The target was an anti-sigma factor antagonist from Bacillota.

Target sequence: MENKIEYKILDDKIIVYFYGELSCSNVVKYRSLLNSILDKGNGSVYFDFSHTSFIDSSGIGLVLGRYNQLVNDHRKLFLANLTKTSYKVFELSGMFELMDYVEGVKE

Starting nanobody, numbered sequentially along the chain: EVQLVESGGGLVQPGRSLTLSCAASGFTFRNSRMGWYRQAPGKQRELVAAIDDDMAFYIDSVRGRFTISRDNAKNSIYLQMNSLRPEDTALYYCARRESLRGTRRHKHYWGQGTQVTVSS

Here is the predicted structure of the unmutated complex.
């Protein structure tokens, strides 16, 4: 599976799809790309992980950084469609204490 | 009553090692979600490492240097800290994270903490 980010802008929301790994190998380049994507709208943001095969602590750090950015802009970040393994990483890292998880993203 | 008692802190030189221990009582320890947190002066308490069954998570700054482990027979968790750095200086807390019904959030129970000071 190729590592990439795709996104859609739907009315008042932005949906970001993470494919492959979210890890130290790509988080630096993804930070700049996400900043550009998030500036394309003012509404809530959804991170979709249905095609995400691996997340490490660097990946968690990327998500947390975007959460802090959005909170400063009075926008919400939702996490969606985590695999069982990825869900456990988000749970153990404490991300669900900060961000809401939704069972799916309405397009 | 949930009780968490940390031990093993101390003053060490950079590059040295310490092992922290946390003895737990007052709850069903097996499969409980536990963690080590730390708080440096003037900073917020931050997660260092967490464990449930045999799965563990580490923040980036300690990954590869610190190891969290569990001994269900002794109702204890441990934090092996290798290659200690001055920035690891903090009060280290053991925590139990109790799942709350109907939410993905947790109630945290804290020990009193054990001080780790890494000074050149």
């Amino acid at each position: 599976m190729e590592n990439k980010i795709e996104y859609k802008i739907l009315d008042d929301k932005i949906i970001v799809y993470f494919y492959g790994e979210l890890s130290c190998s790509n988080v630096v380049k993804y930070r700049s790309l996400l900043n550009s994507i998030l500036d394309k709208g003012n509404g809530s943001v959804y991170f979709d992980f249905s095609h995400t095969s691996f997340i490490d602590s660097s990946g968690i750090g990327l998500v947390l950084g975007r959460y802090n950015q959005l909170v400063n802009d009075h926008r919400k970040l939702f996490l969606a469609n985590l695999t069982k393994t990825s869900y456990k990483v988000f749970e153990l890292s404490g991300m669900f204490e900060l961000m809401d998880y939704v069972e799916g993203v309405k397009e | 009553e949930v009780q968490l008692v940390e031990s093993g802190g101390g003053l060490v030189q950079p590059g040295r090692s310490l092992t922290l221990s946390c003895a737990a009582s007052g709850f069903t320890f097996r499969n409980s979600r536990m963690g080590w947190y730390r708080q440096a002066p003037g900073k917020q308490r931050e997660l260092v490492a967490a464990i449930d069954d045999d799965m563990a998570f580490y923040i980036d700054s300690v990954r590869g240097r610190f190891t969290i482990s569990r001994d269900n027979a002794k109702n204890s968790i441990y934090l092996q800290m290798n290659s200690l750095r001055p920035e690891d200086t903090a009060l280290y807390y053991c925590a139990r994270r109790e799942s709350l019904r109907g939410t993905r959030r947790h109630k945290h129970y804290w020990g009193q903490g054990t001080q780790v000071t890494v000074s050149s």

All structures and outcomes here were predicted by computation, and none was measured.

## Mutant 1: R97Y

The predicted affinity conferred by R97Y trailed far behind that of the starting design, the initial baseline. In the binder's CDR3, R97 had rested against target L92 and hydrogen-bonded to the backbone of target E91 and L92. With tyrosine there, no reliable binding pose emerged. Arginine's flexible reach and hydrogen-bond donors suit backbone carbonyls, and a rigid ring probably could not stand in for them.

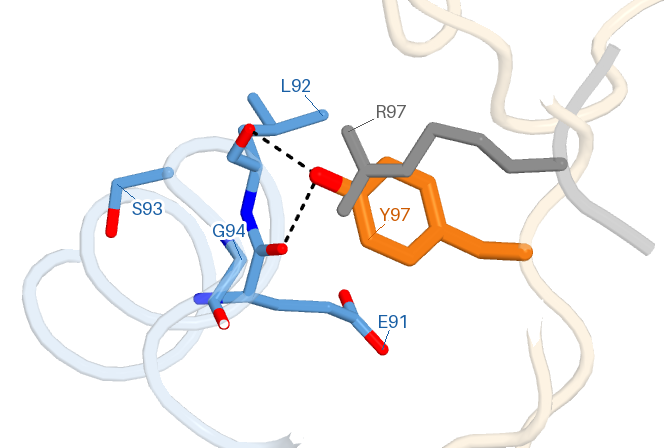
R97Y, with the old side chain in gray, the new one in orange, and target E91, L92, S93 and G94 in blue. Dashes in these pictures mark polar contacts in a single prediction; some don't hold up in repeat predictions, and the text doesn't count them.

## Mutant 2: A56S

For A56S, predicted binding held steady. Alanine and serine at this CDR2 position both only grazed target L92, so the added hydroxyl apparently had little to work with. The baseline kept its alanine.

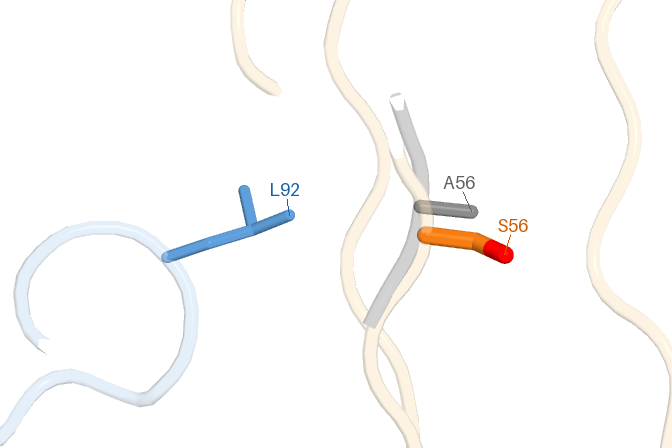
A56S beside target L92.

## Mutant 3: S99R

Engineered into the baseline, S99R tightened predicted binding and was carried forward. Neither residue at this CDR3 position made a lasting contact with the target. Farther along the loop, however, binder R105 gained a hydrogen bond to the backbone of target F96 and a salt bridge with target D100. The benefit may have been indirect, through a change in how the loop sat.

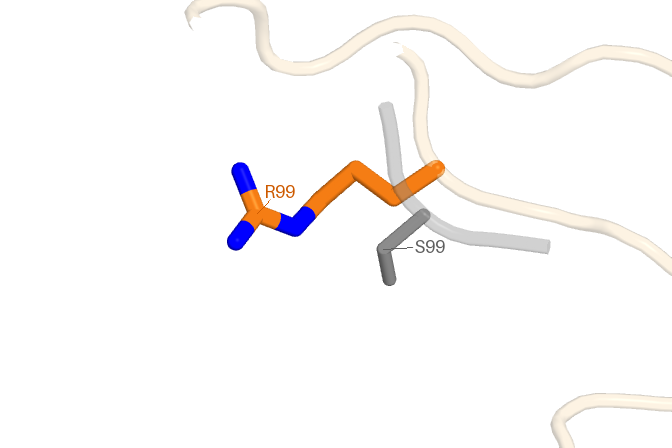
S99R, with no target residue near enough to draw.

## Mutant 4: D52M+F57S

Relative to the baseline, D52M+F57S seemed to strongly disfavor the modelled complex and was dropped. In CDR2, binder D52 had touched target K88 and L92 and formed a salt bridge with the lysine. Binder F57 had nestled among target S57, I60, V89, L92 and S93. The mutant had no dependable pose, plausibly because it gave up a charge pair and a large hydrophobic contact, though their shares could not be separated.

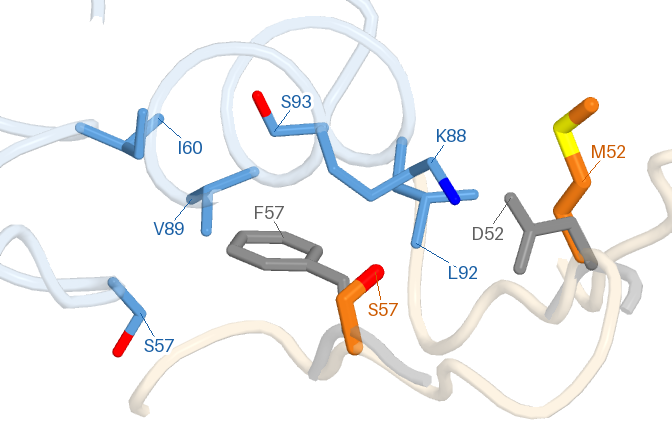
D52M+F57S laid onto the baseline pose, with target S57, I60, K88, V89, L92 and S93.

## Mutant 5: R101E

The R101E mutant was predicted to bind about as tightly as the baseline and was not kept. This CDR3 position had no persistent target contact with either charge, which may be why it tolerated the reversal. Nearby, binder R99 picked up a salt bridge with target E91, without a net benefit.

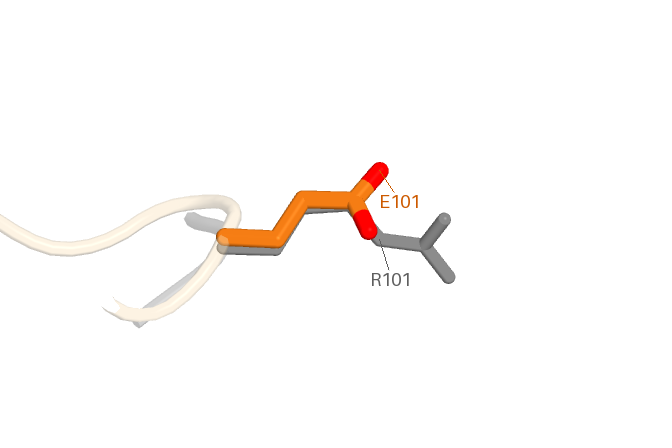
R101E, with no target residue within drawing range.

## Mutant 6: I51T+D52E

With I51T+D52E in CDR2, computed affinity decreased, and the baseline stood. Binder position 51 only brushed target L92 before and after. The longer acid at 52 lost aspartate's contacts with target K88 and L92 and sat close to target E91, another negative charge. Binder D54 also lost its salt bridge to target K88. Trading attraction for repulsion was a likely cause, although I51T may have contributed.

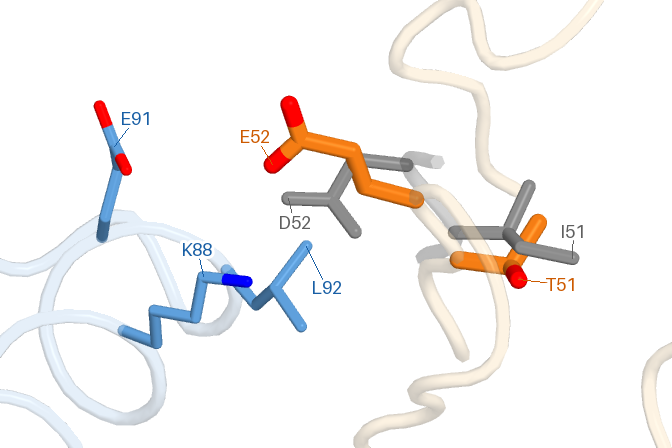
I51T+D52E near target K88, E91 and L92.

## Mutant 7: F57N+R105I

The affinity expected from F57N+R105I fell far short of the baseline's, and the pair was discarded. No convincing complex was found. In CDR2, a small polar amide replaced the ring that had covered target I60, V89 and L92. In CDR3, isoleucine could supply neither arginine's salt bridge to target D100 nor its hydrogen bond to the target F96 backbone. Either loss could have mattered.

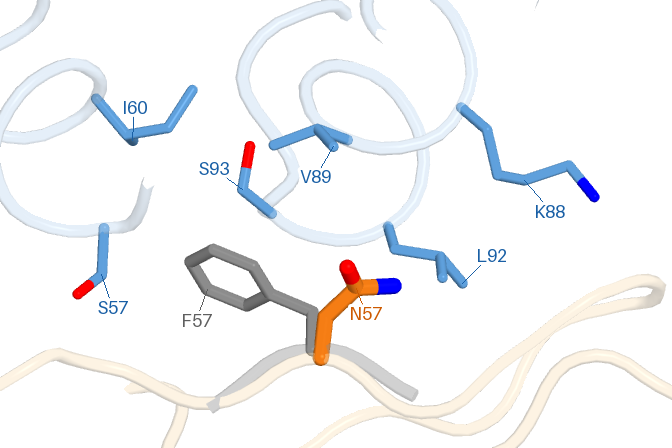
F57N laid onto the baseline pose, among target S57, I60, K88, V89, L92 and S93.

## Mutant 8: R105G

For R105G, predicted binding was much lower, so arginine stayed. Glycine removed the side chain that had lain against target E97 and reached target F96 and D100, and the binding pose became uncertain. This single mutation showed that binder position 105 mattered in its own right, probably as a positive charge facing an acidic patch. Glycine may also have made the loop too flexible.

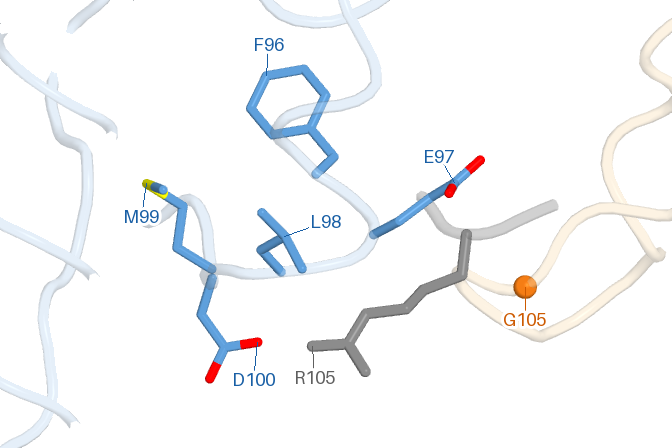
R105G alongside target F96, E97, L98, M99 and D100.

## Mutant 9: N31G+R104H

Introduced into the baseline, N31G+R104H strengthened modelled binding, and both mutations joined S99R. Binder position 31, in CDR1, had no stable target contact either way. In CDR3, H104 kept arginine's hydrogen bond to target Y87 and its fit against target Y87, F96 and Y101, while giving up a salt bridge to target E103.

Elsewhere, binder H106 gained a hydrogen bond to target E91, and binder R105 switched its backbone partner from target F96 to E97. Binder R33 and D52 eased away from target L92 and K88, respectively. A compact ring may have suited the target's aromatic cluster, but the gain could not be assigned to either mutation alone.

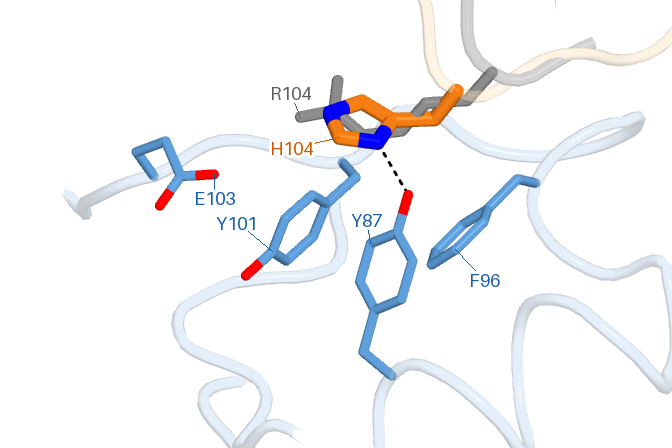
R104H with target Y87, F96, Y101 and E103.

## Mutant 10: D54E+A56M

Compared with the new baseline, D54E+A56M appeared to disfavor complex formation in the prediction and was set aside. In CDR2, binder D54 had formed a salt bridge with target K88, whereas E54 found no regular partner. Methionine at 56 skimmed target L92 just as alanine had, so its extra bulk bought no new contact to offset the loss.

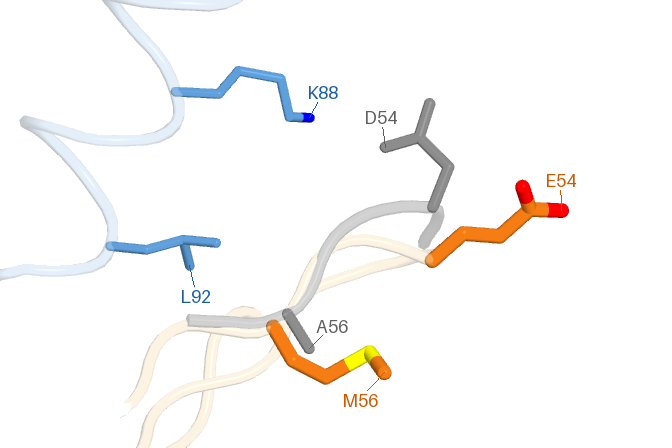
D54E+A56M near target K88 and L92.

## Mutant 11: D54E

The D54E mutant was expected to bind about as tightly as the baseline, which stayed unchanged. On its own, glutamate preserved the salt bridge to target K88. Binder D52 came near the like charge of target E91, and binder R63 lost its hydrogen bond to target S57, at no evident cost. The previous mutant's decline therefore probably came from A56M, alone or in combination with D54E.

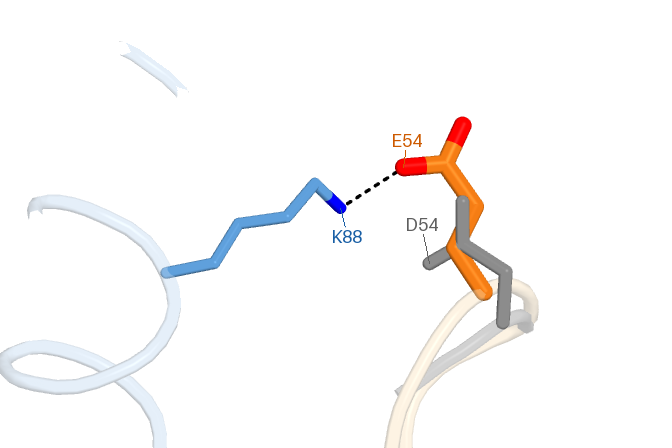
D54E beside target K88.

## Mutant 12: L100I

With L100I in CDR3, computed affinity matched the baseline's, and leucine was retained. Neither isomer engaged the target consistently, so moving the side chain's branch point presumably mattered little. Binder D52 again approached target E91 without an overall penalty.

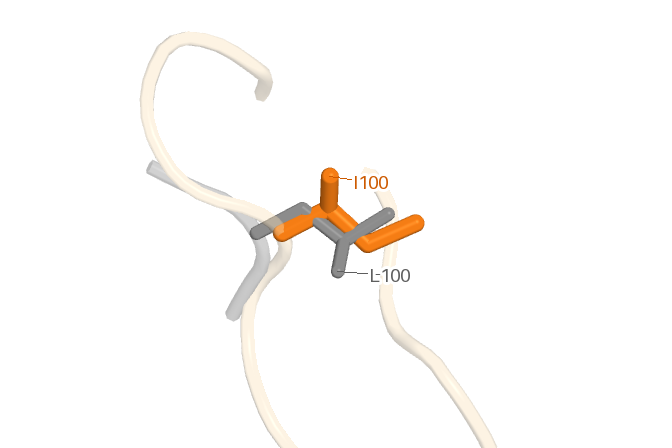
L100I, with no target residue close enough to show.

## Mutant 13: A50W+R97V

The predicted affinity of A50W+R97V lagged far behind the baseline's, and neither mutation was kept. Binder A50 in CDR2 and R97 in CDR3 had both pressed against target L92, and the mutant could not be placed with confidence. Tryptophan may have crowded a space sized for alanine, while valine could not donate arginine's hydrogen bonds to the target backbone.

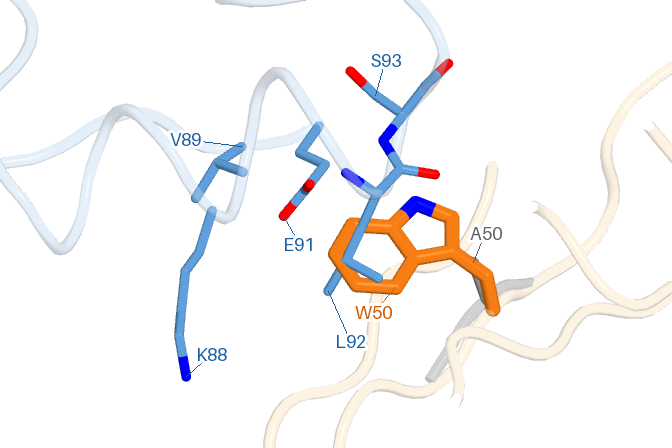
A50W laid onto the baseline pose, with target K88, V89, E91, L92 and S93.

## Mutant 14: R33I+H104G

For R33I+H104G, modelled binding was about level, and the baseline remained. In CDR1, isoleucine gave up R33's salt bridge to target E91 but leaned on both E91 and L92 of the target. Glycine at 104 lost the hydrogen bond to target Y87 and most of the aromatic contact. Binder D52 also left target L92, and binder H106 lost a hydrogen bond to target E97. Isoleucine's hydrophobic contact may have offset these losses.

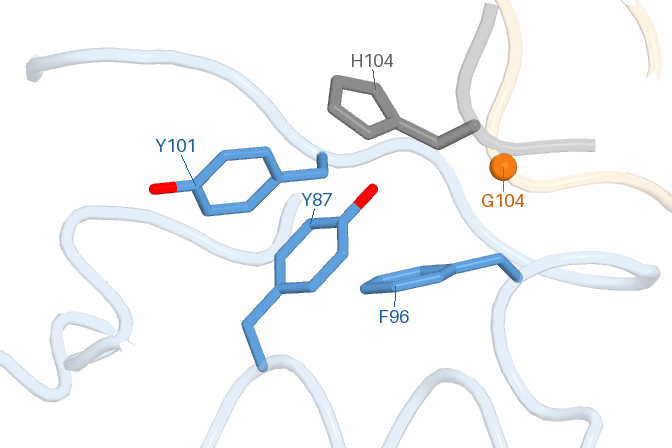
H104G facing target Y87, F96 and Y101.

## Mutant 15: A56Y+H104T

Built into the baseline, A56Y+H104T greatly loosened predicted binding and was dropped. No trustworthy pose remained. Threonine lacked the ring that binder H104 had set against target Y87, F96 and Y101, and tyrosine added bulk beside target L92, where methionine had already looked unwelcome. Both could have contributed.

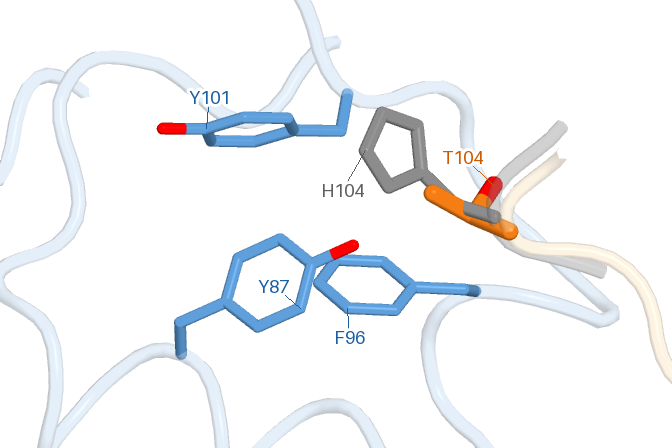
H104T with target Y87, F96 and Y101.

## Mutant 16: D54E+F57L

Relative to the baseline, D54E+F57L seemed to make the computed complex far less favorable, and it was not adopted. The pose was too uncertain to read new contacts from. Because D54E alone had been tolerated and had still reached target K88, F57L was the likelier cause. Leucine is hydrophobic too, but it probably could not span the target surface from S57 and I60 to V89, L92 and S93 as the broad ring had.

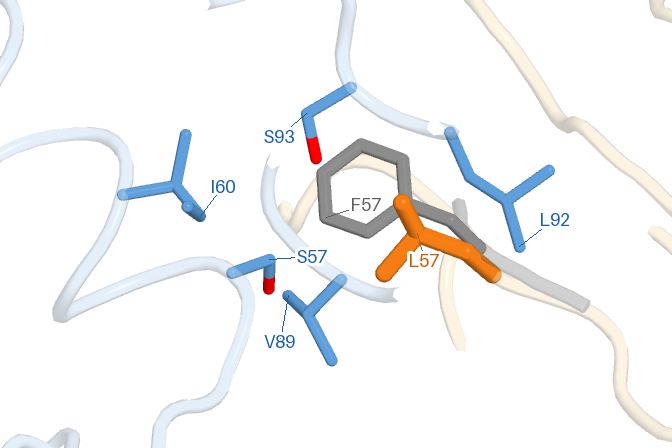
F57L among target S57, I60, V89, L92 and S93.

## Mutant 17: H104G

The H104G mutant was predicted to bind far less tightly than the baseline, so histidine stayed. Glycine made only glancing contact with target Y87, E91, F96 and E97, and binder H106 lost its hydrogen bond to target E91. Leaving the aromatic cluster uncovered was probably costly.

The same mutation had been tolerated alongside R33I, which suggested that isoleucine compensated for it. The contacts did not fully explain how, since binder R33 also reached target L92 here.

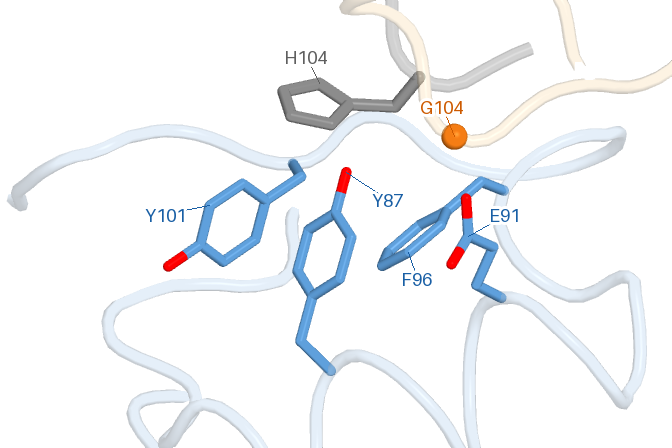
H104G near target Y87, E91, F96 and Y101.

## Mutant 18: R105K+H108F

With R105K+H108F in CDR3, predicted affinity increased over the baseline, and both mutations were kept. Lysine preserved the salt bridge to target D100 and hydrogen-bonded to the backbone of target F96, relinquishing arginine's contacts with target E97. Binder F108 lay against target E97 as histidine had. Keeping the positive charge likely made lysine acceptable, but these similar contacts did not reveal which mutation brought the gain.

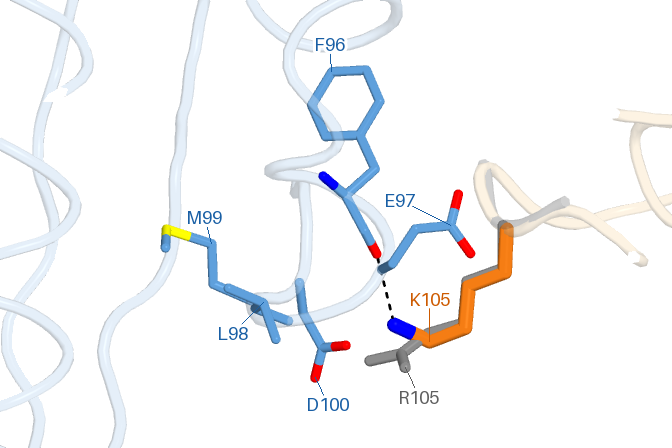
R105K alongside target F96, E97, L98, M99 and D100.

## The resulting design

The best design carried N31G+S99R+R104H+R105K+H108F. Its predicted binding was far better than that of the start, and its interface was modelled with confidence.

Final sequence: EVQLVESGGGLVQPGRSLTLSCAASGFTFRGSRMGWYRQAPGKQRELVAAIDDDMAFYIDSVRGRFTISRDNAKNSIYLQMNSLRPEDTALYYCARRERLRGTHKHKFYWGQGTQVTVSS

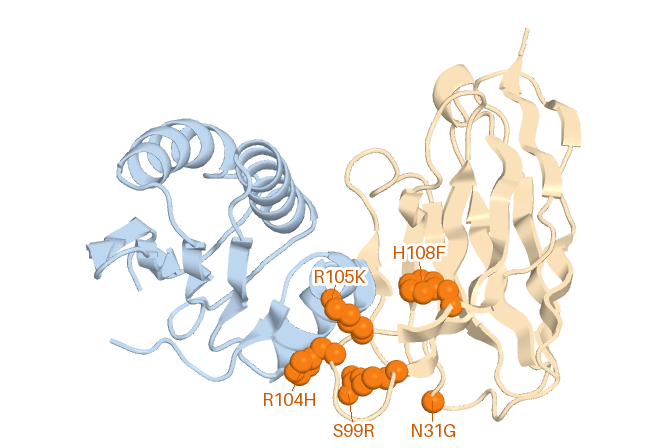
The whole final complex, with the target in pale blue, the binder in pale orange and the side chains that differ from the start as orange spheres.

## What this target wants

The predictions favored a close fit around the target's helical V89, L92 and S93, together with its I60. On the binder, that meant an aromatic F57 and an arginine at 97 bonding to the target backbone, supported by A50 and M55. Every mutant that replaced F57 or R97 fared far worse. At the target's Y87, F96 and Y101 cluster, the predictions favored a flat, hydrogen-bonding group at binder 104, either histidine or arginine. Glycine was tolerated there only alongside R33I.

Complementary charges surrounded these patches. The favored binder had lysine or arginine at 105 for target D100, and acids at 52 and 54 for target K88, with either length accepted at 54. In the final model, binder R33, R99 and H106 met target E91, binder H106 and F108 covered target E97, and framework D60 and R63 hydrogen-bonded to target S57.

The predictions argued against stripping the positive side chain from binder 105. Less firmly, since the evidence came from paired mutations, they discouraged bulk at 50 or 56 and replacing the aspartate at 52. Binder positions 100 and 101, which made no lasting contact with the target, tolerated the substitutions tried.